Designing a minibinder against an aphid DDE Tnp4 domain

The chemical problem at this site was a mixed surface. Greasy leucine, isoleucine and valine side chains lay among aspartates and lysines, and a binder had to cover the former while accommodating the charges of the latter. The target was a DDE Tnp4 domain-containing protein from Aphidinae, and the binder was a 68-residue miniprotein with two helices. Every structure and binding effect I describe was predicted by computer, and none was measured in a laboratory.

The target sequence: MATNHKAQTVVQKFNSLRGEHSFPGVFGAIDGCHISILAPWEKRTKMPKLNRTMFYNRKQVPTVLLQGIVDSDLKFIDCFAGWPGSSHDARVFRRSIIGEKLLSQPCVILPPGCHILGDGAYPLTSTLMVPFKDNGHLSDSQLKFNKCLSSSRVVIEQAFRKLIGRFRKLKHMDIYHKENCSKVITAACCLHNLCIDNSDDFNSTEIYTSEMEDGNHHEDDSLSGNVKRQELCQQLSLIL

The starting binder: DDAREKFLTEYRIYKVKKAKKDVMDFLAQLEGEDQTETNREMMKYLRYLIRQSNIALRMLRAELAKFN

Backbone model:
């Protein structure tokens, strides 16, 4: 027991390291994962054609969205599933229980000064750090910030790969109601955490790549989020 | 720190309980439909999810007890 506990502790600390690109104060990473569904399932629900098109993502694949927030152990801090594939990440975030807590009462979830990492589709706040928008004029420090952020977000890609590889039903859902898809997806996320807790060494061969979105601007970006991002950018620029 | 970890453990229990209930509701819906091969396969999978959810709840409740 003691030997296995120490080895797991060392492995967990190692898995939380991001090499020389260590991003300070990271508690987790957020992203949306598209879960493929059957194309004709809307016809079986007798859903109007217009509502049916909202499930098609940018690649013209019918999907439902899973928002995941994961820690350095690849465990889901939260999962929020069942939104149509055309849904905007920022909107889904604001509607999630954890998103609401992070905006209103973050101390329940995060240690002081900590934050989660998202791509440009998420709102910049004091608890959610996103990359600087690449307008072709980013400073060297801003480019380093974006690289460190991207490197640290690999954990969410790894978690989604494990999830889909273990729970093969998630690769292509044979379910004709979105509410029922969300039920299966949510249960799988919870069981993924159980598997991680049981010292799982499952290695997925599934390919999952986060779509990085550069929003032109976010009206919901907070002043305190901008100040914090600039401070972190300066801190990272001092770490050669 | 203990308070944050206790909250997160309580939240995880909440999520598993909700997921289990929702899967049980879906299973009940399929039991009332035509028993196609697709429905039978899904029902087997849902029963598997329910069994694993019970294991997860037992483990999480044991973890929660460590905070008291």
């Amino acid at each position: 027991m003691a030997t296995n506990h120490k080895a797991q502790t060392v492995v967990q600390k190692f898995n939380s390291l991001r090499g020389e690109h260590s991003f300070p104060g990271v508690f987790g990473a957020i992203d949306g994962c598209h879960i493929s569904i059957l194309a004709p399932w809307e016809k079986r629900t007798k859903m109007p054609k217009l509502n049916r098109t909202m499930f098609y993502n940018r690649k013209q694949v019918p999907t439902v969205l899973l928002q995941g927030i994961v820690d350095s152990d690849l465990k889901f801090i939260d999962c929020f599933a069942g939104w149509p594939g055309s849904s905007h990440d920022a909107r889904v975030f604001r509607r999630s229980i954890i998103g609401e807590k992070l905006l209103s009462q973050p101390c329940v979830i995060l240690p002081p000064g900590c934050h989660i990492l998202g791509d440009g589709a998420y709102p910049l706040t004091s608890t959610l750090m996103v990359p600087f928008k690449d307008n072709g004029h980013l400073s060297d420090s801003q480019l380093k910030f974006n690289k460190c952020l991207s490197s640290s977000r690999v954990v969410i890609e790894q978690a989604f790969r494990k999830l889909i590889g273990r729970f093969r039903k998630l690769k292509h859902m044979d379910i004709y109601h979105k509410e029922n898809c969300s039920k299966v997806i949510t249960a799988a996320c919870c069981l993924h955490n159980l598997c991680i807790d049981n010292s799982d060494d499952f290695n997925s061969t599934e390919i999952y790549t986060s779509e990085m979105e550069d929003g032109n601007h976010h009206e919901d970006d907070s002043l305190s989020g901008n100040v914090k991002r600039q401070e972190l950018c300066q801190q990272l620029s001092l770490i050669l | 720190d203990d308070a944050r970890e206790k909250f997160l453990t309580e939240y995880r229990i909440y999520k598993v309980k909700k997921a289990k209930k929702d899967v049980m509701d879906f299973l009940a819906q399929l039991e009332g439909e035509d028993q196609t091969e697709t429905n039978r396969e899904m029902m087997k999978y849902l029963r598997y999810l329910i069994r694993q959810s019970n294991i997860a709840l037992r483990m999480l409740r044991a973890e929660l007890a460590k905070f008291n």

Each candidate was built from, and compared with, the best design up to that point, which I call the parent sequence.

Candidate 1. The substitutions were R to Q at position 12, E to P at position 33 and T to N at position 38, and the binder was predicted to be tighter than the parent sequence. In helix 1, R12 had only grazed the target's F76, whereas Q12 hydrogen-bonded to the backbone of target I77. In helix 2, N38 turned a glancing contact with target D174 into a hydrogen bond. P33, in the loop, made no lasting contact, and binder R4 gained a bond to the backbone of target C107. The two amides plausibly helped, though neither was tested alone. All three substitutions were carried forward.

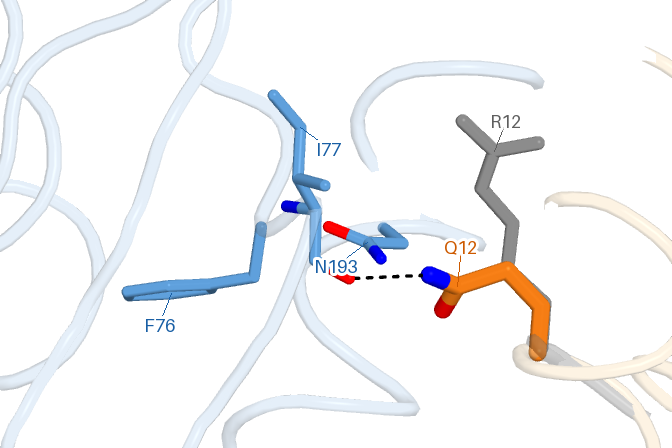
R to Q at position 12 beside target F76, I77 and N193, with the old side chain gray, the new one orange and target residues blue. In every panel, a dashed line is a polar contact in that particular model; the text goes by what most predictions agree on, which may be fewer bonds.

Candidate 2. With D to E at position 1, K to E at position 15 and D to S at position 22, predicted recognition of the target deteriorated sharply. No reliable placement of the binder emerged. In the parent sequence, D1 had been free of the target, K15 had hydrogen-bonded to the backbone of target C79, and D22 had rested against target K183. I suspect position 15 most, since glutamate could not donate that bond and would bring negative charge near target D78. The parent sequence stayed.

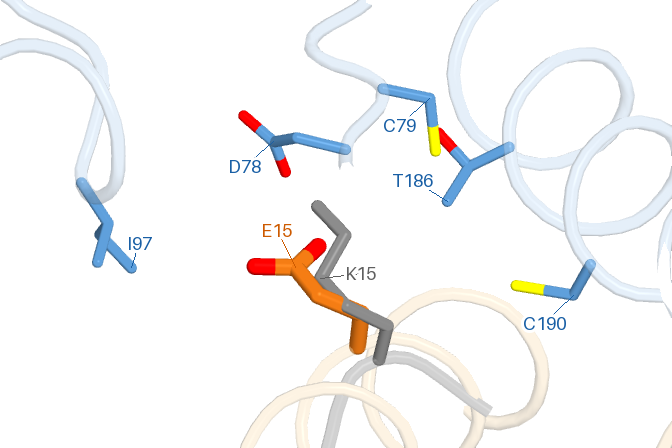
K to E at position 15, laid onto the earlier pose, with target D78, C79, I97, T186 and C190.

Candidate 3. The variant with E to Y at position 5 and F to L at position 67 was modelled to bind less tightly, and was set aside. Y5 still lay against the target's K6 but could not form the salt bridge that E5 had made. Position 67 had no stable contact before or after. The lost charge pair may have mattered, but so might an effect of L67 on the binder's own fold.

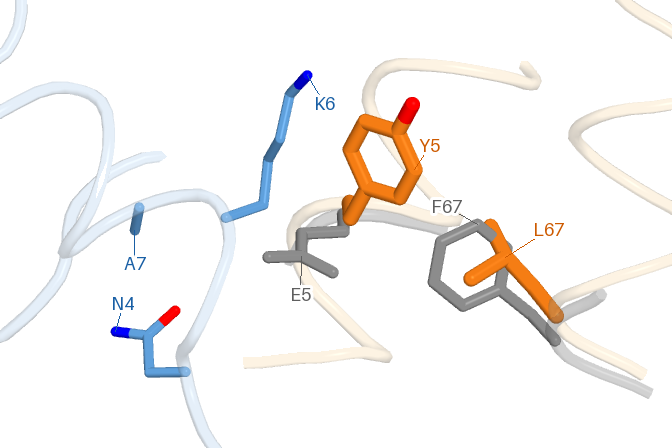
E to Y at position 5 and F to L at position 67, with target N4, K6 and A7.

Candidate 4. As for A to G at position 19 and Q to E at position 52, the binder ended up with far worse predicted binding and was dropped. A19 had nestled against target T186 and A187, while G19 hardly reached A187. E52 kept the contact with target L191. Glycine may have loosened helix 1, and a charge beside leucine may have been costly to shield from water.

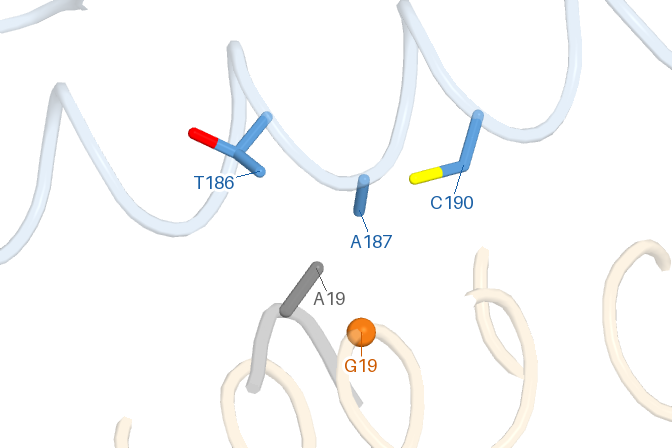
A to G at position 19, with target T186, A187 and C190.

Candidate 5. Next came Y to F at position 45 and L to F at position 49, giving a binder computed to be tighter than the parent sequence. Both lay in helix 2. Y45 had leaned on target K169, while F45 also reached F167, A187, A188 and L191. F49 extended the leucine's contact with target L191 to A187 and C190. Binder M42 and Y48 gained contacts too, although V16 and A19 lost theirs. The two rings appeared to fill this largely nonpolar patch better, and together they entered the parent sequence.

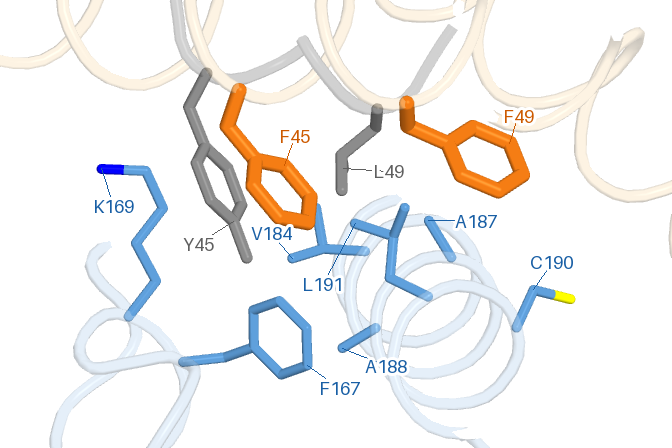
Y to F at position 45 and L to F at position 49, with target F167, K169, V184, A187, A188, C190 and L191.

Candidate 6. When F to M at position 45, I to R at position 55 and L to K at position 60 were made, predicted recognition deteriorated. M45 retained target F167 and L191 but gave up K169, A187 and A188, suggesting that a flexible chain covered the patch less well than a ring. Position 55 traded a faint touch on target L194 for one on N198, and position 60 stayed clear of the target. None was kept.

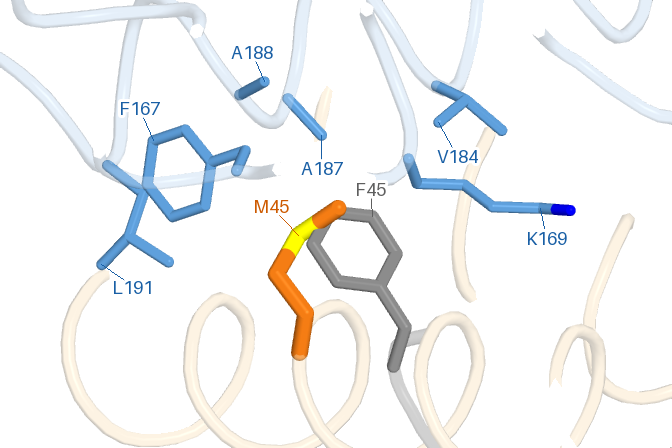
F to M at position 45, with target F167, K169, V184, A187, A188 and L191.

Candidate 7. The variant carrying Y to M at position 11, E to K at position 41 and L to V at position 60 was expected to bind far less tightly, and was discarded. Y11 had hydrogen-bonded to target D78 while lying against I97 and I98. M11 made no lasting contact, and the binder adopted a different pose, with K41 meeting target H172 and V60 meeting L194 and N198. Losing the tyrosine's combination of hydroxyl and ring was a plausible cause.

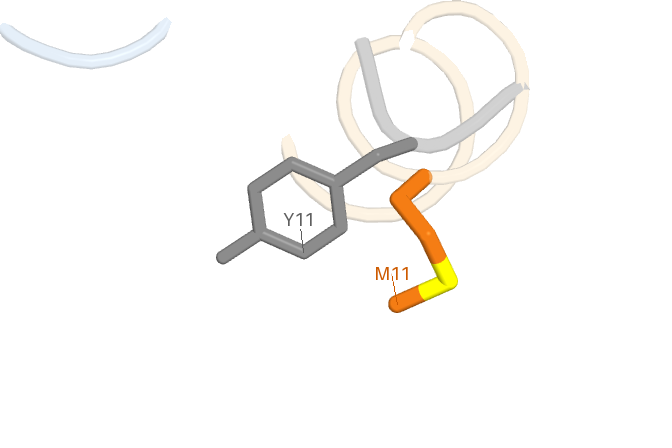
Y to M at position 11, with the old binder laid onto the new pose and no target residue near enough to draw.

Candidate 8. With L to M at position 8 and Y to V at position 11, the binder ended up far worse in predicted binding, so the parent sequence stood. The pose changed again. Position 8 lost target F27, and V11 kept none of the tyrosine's contacts. Two different nonpolar replacements had now accompanied a displaced binder, which strengthened the inference that Y11 anchored helix 1.

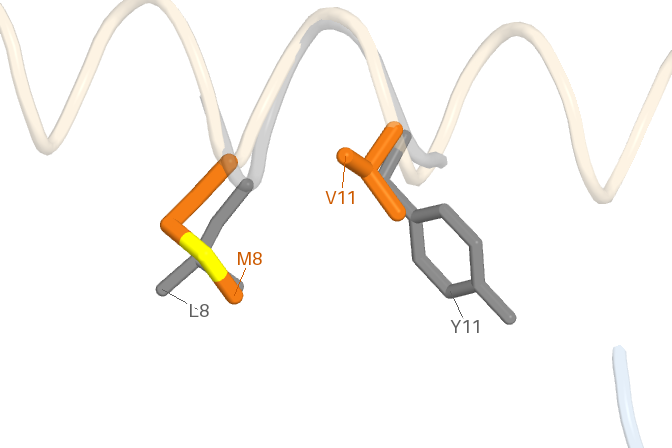
Y to V at position 11 and L to M at position 8, with the old binder laid onto the new pose and no target residue near enough to draw.

Candidate 9. For K to A at position 15, F to I at position 45 and L to K at position 60, the prediction was a much looser binder, which was not retained. K15 had formed a salt bridge with target D78 and bonded to the C79 backbone. In an altered pose, A15 touched target C190, and I45 left the nonpolar patch for K169 and H172. K60 met target L194 and paired with D197, evidently without making up for the changes on both helices.

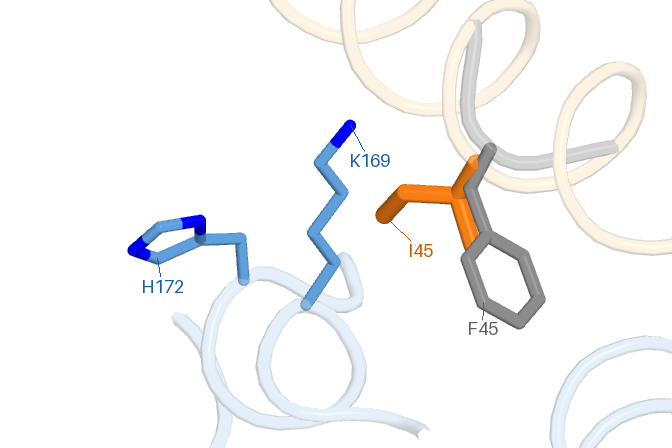
F to I at position 45, with the old binder laid onto the new pose, beside target K169 and H172.

Candidate 10. After R to N at position 4 and K to M at position 15, predicted recognition continued essentially unaltered. N4 lost the backbone bonds to target C107 and L110 but still lay along I109, L110 and P111. M15 gave up the lysine's polar bonds yet stayed against target D78. Meanwhile, binder Q12 gained bonds to target N193 and the F76 backbone, and V16 regained target C190, perhaps compensating. A positive charge at position 15 thus seemed dispensable. The parent sequence remained.

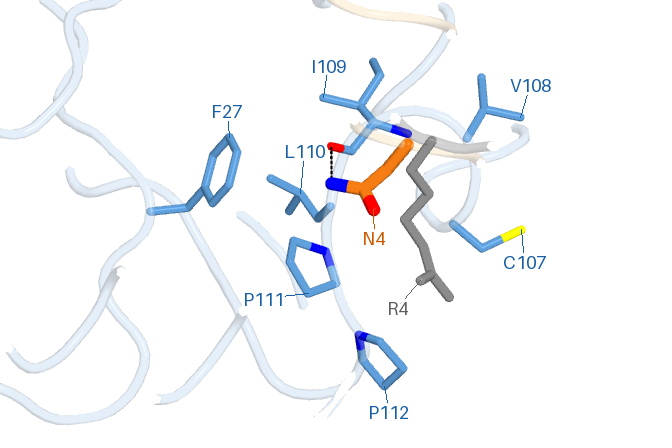
R to N at position 4, with target F27, C107, V108, I109, L110, P111 and P112.

Candidate 11. The variant with D to G at position 1, K to E at position 15 and F to Y at position 45 was predicted to bind far less tightly, and was rejected. It had no dependable pose from which to read contacts. Tyrosine at 45 had been compatible with earlier poses, and D1 had made no stable contact. Suspicion therefore fell again on E15, probably repelled by target D78.

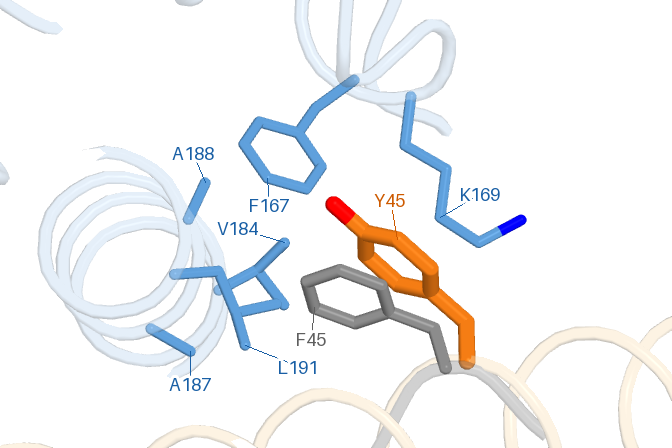
F to Y at position 45, laid onto the earlier pose, with target F167, K169, V184, A187, A188 and L191.

Candidate 12. As for F to S at position 26 and F to L at position 49, modelled binding ended up far worse, and neither was kept. F26 had covered target I175, N180 and V184, whereas S26 offered only a hydrogen bond to N180. L49 held target A187 and L191 and exchanged C190 for V184. Binder K15 also lost its salt bridge. Since leucine at 49 had served in earlier parent sequences, I would guess that removing the ring at 26 did much of the damage.

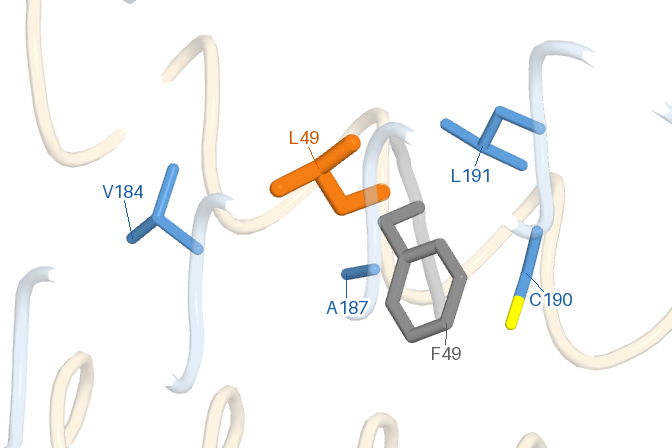
F to L at position 49, with target V184, A187, C190 and L191.

Candidate 13. Q to D at position 12, F to H at position 26 and N to Y at position 38 gave a binder predicted to be much looser, and it was dropped. No trustworthy pose was found. Aspartate could not donate a hydrogen bond to the backbone of target I77, histidine was a more polar cover for I175 and V184, and tyrosine was a bulky replacement beside D174. Any of these could have contributed.

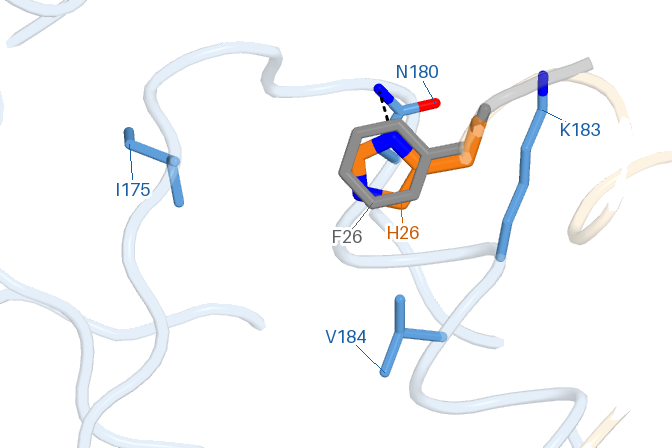
F to H at position 26, with target I175, N180, K183 and V184.

Candidate 14. With D to I at position 1, Q to M at position 29 and F to Y at position 49, recognition was expected to stay about the same. Y49 preserved the contacts with target A187, C190 and L191, so there was apparently room for a hydroxyl. I1 merely brushed target N4, M29 lost the hydrogen bond to target N180, and binder K15 lost its salt bridge. New nonpolar contacts from binder V16 and A56 may have offset those losses. The parent sequence was unchanged.

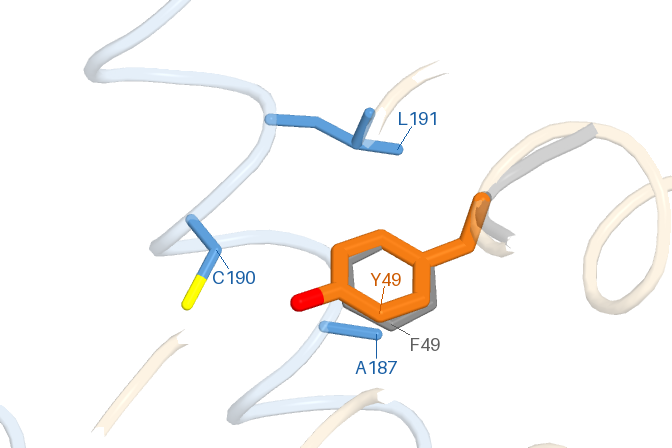
F to Y at position 49, with target A187, C190 and L191.

Candidate 15. The variant with E to Q at position 5, D to N at position 22 and V to T at position 23 was computed to bind about as tightly as the parent sequence, and did not replace it. Q5 let go of target K6, N22 still rested against K183, and T23 skimmed K183 and A187 as valine had. Neither acid therefore seemed essential, which cautioned against blaming candidate 3 on lost charge alone.

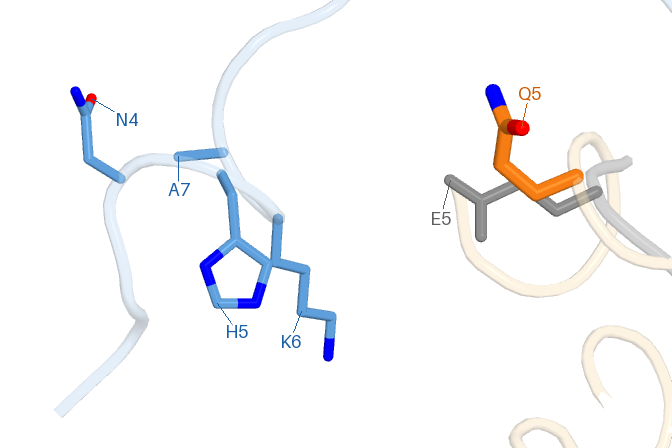
E to Q at position 5, with target N4, H5, K6 and A7.

The best design overall was candidate 5, which combined Q12, P33, N38, F45 and F49. It had a confidently modelled interface and was predicted to bind far better than the starting binder.

Its sequence: DDAREKFLTEYQIYKVKKAKKDVMDFLAQLEGPDQTENNREMMKFLRYFIRQSNIALRMLRAELAKFN

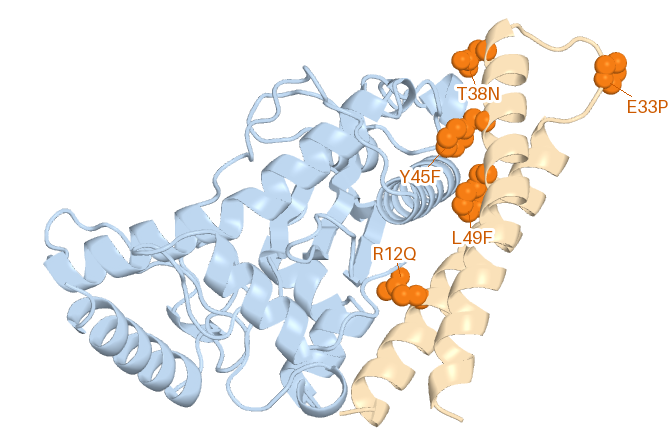
The final complex, with the target pale blue, the binder pale orange and the side chains that differ from the start as orange spheres.

So what did this target want? Because substitutions always came in groups, each preference remains an inference. On helix 1, the predictions favored tyrosine at 11, bonding to target D78 while covering I97 and I98, and phenylalanine at 26 over target I175 and V184. On helix 2, they favored phenylalanine at 45 and either phenylalanine or tyrosine at 49, over the patch around target A187 and L191. Neutral amides at 12 and 38 suited the target's I77 backbone and D174, and position 15 accepted lysine or methionine.

The predictions argued against glutamate at 15, aliphatic replacements at 11 or 45, polar residues at 26, and glycine at 19 combined with glutamate at 52. Several charge pairs and hydrogen bonds appeared negotiable, while the favored designs all kept aromatic side chains against the target's nonpolar patches.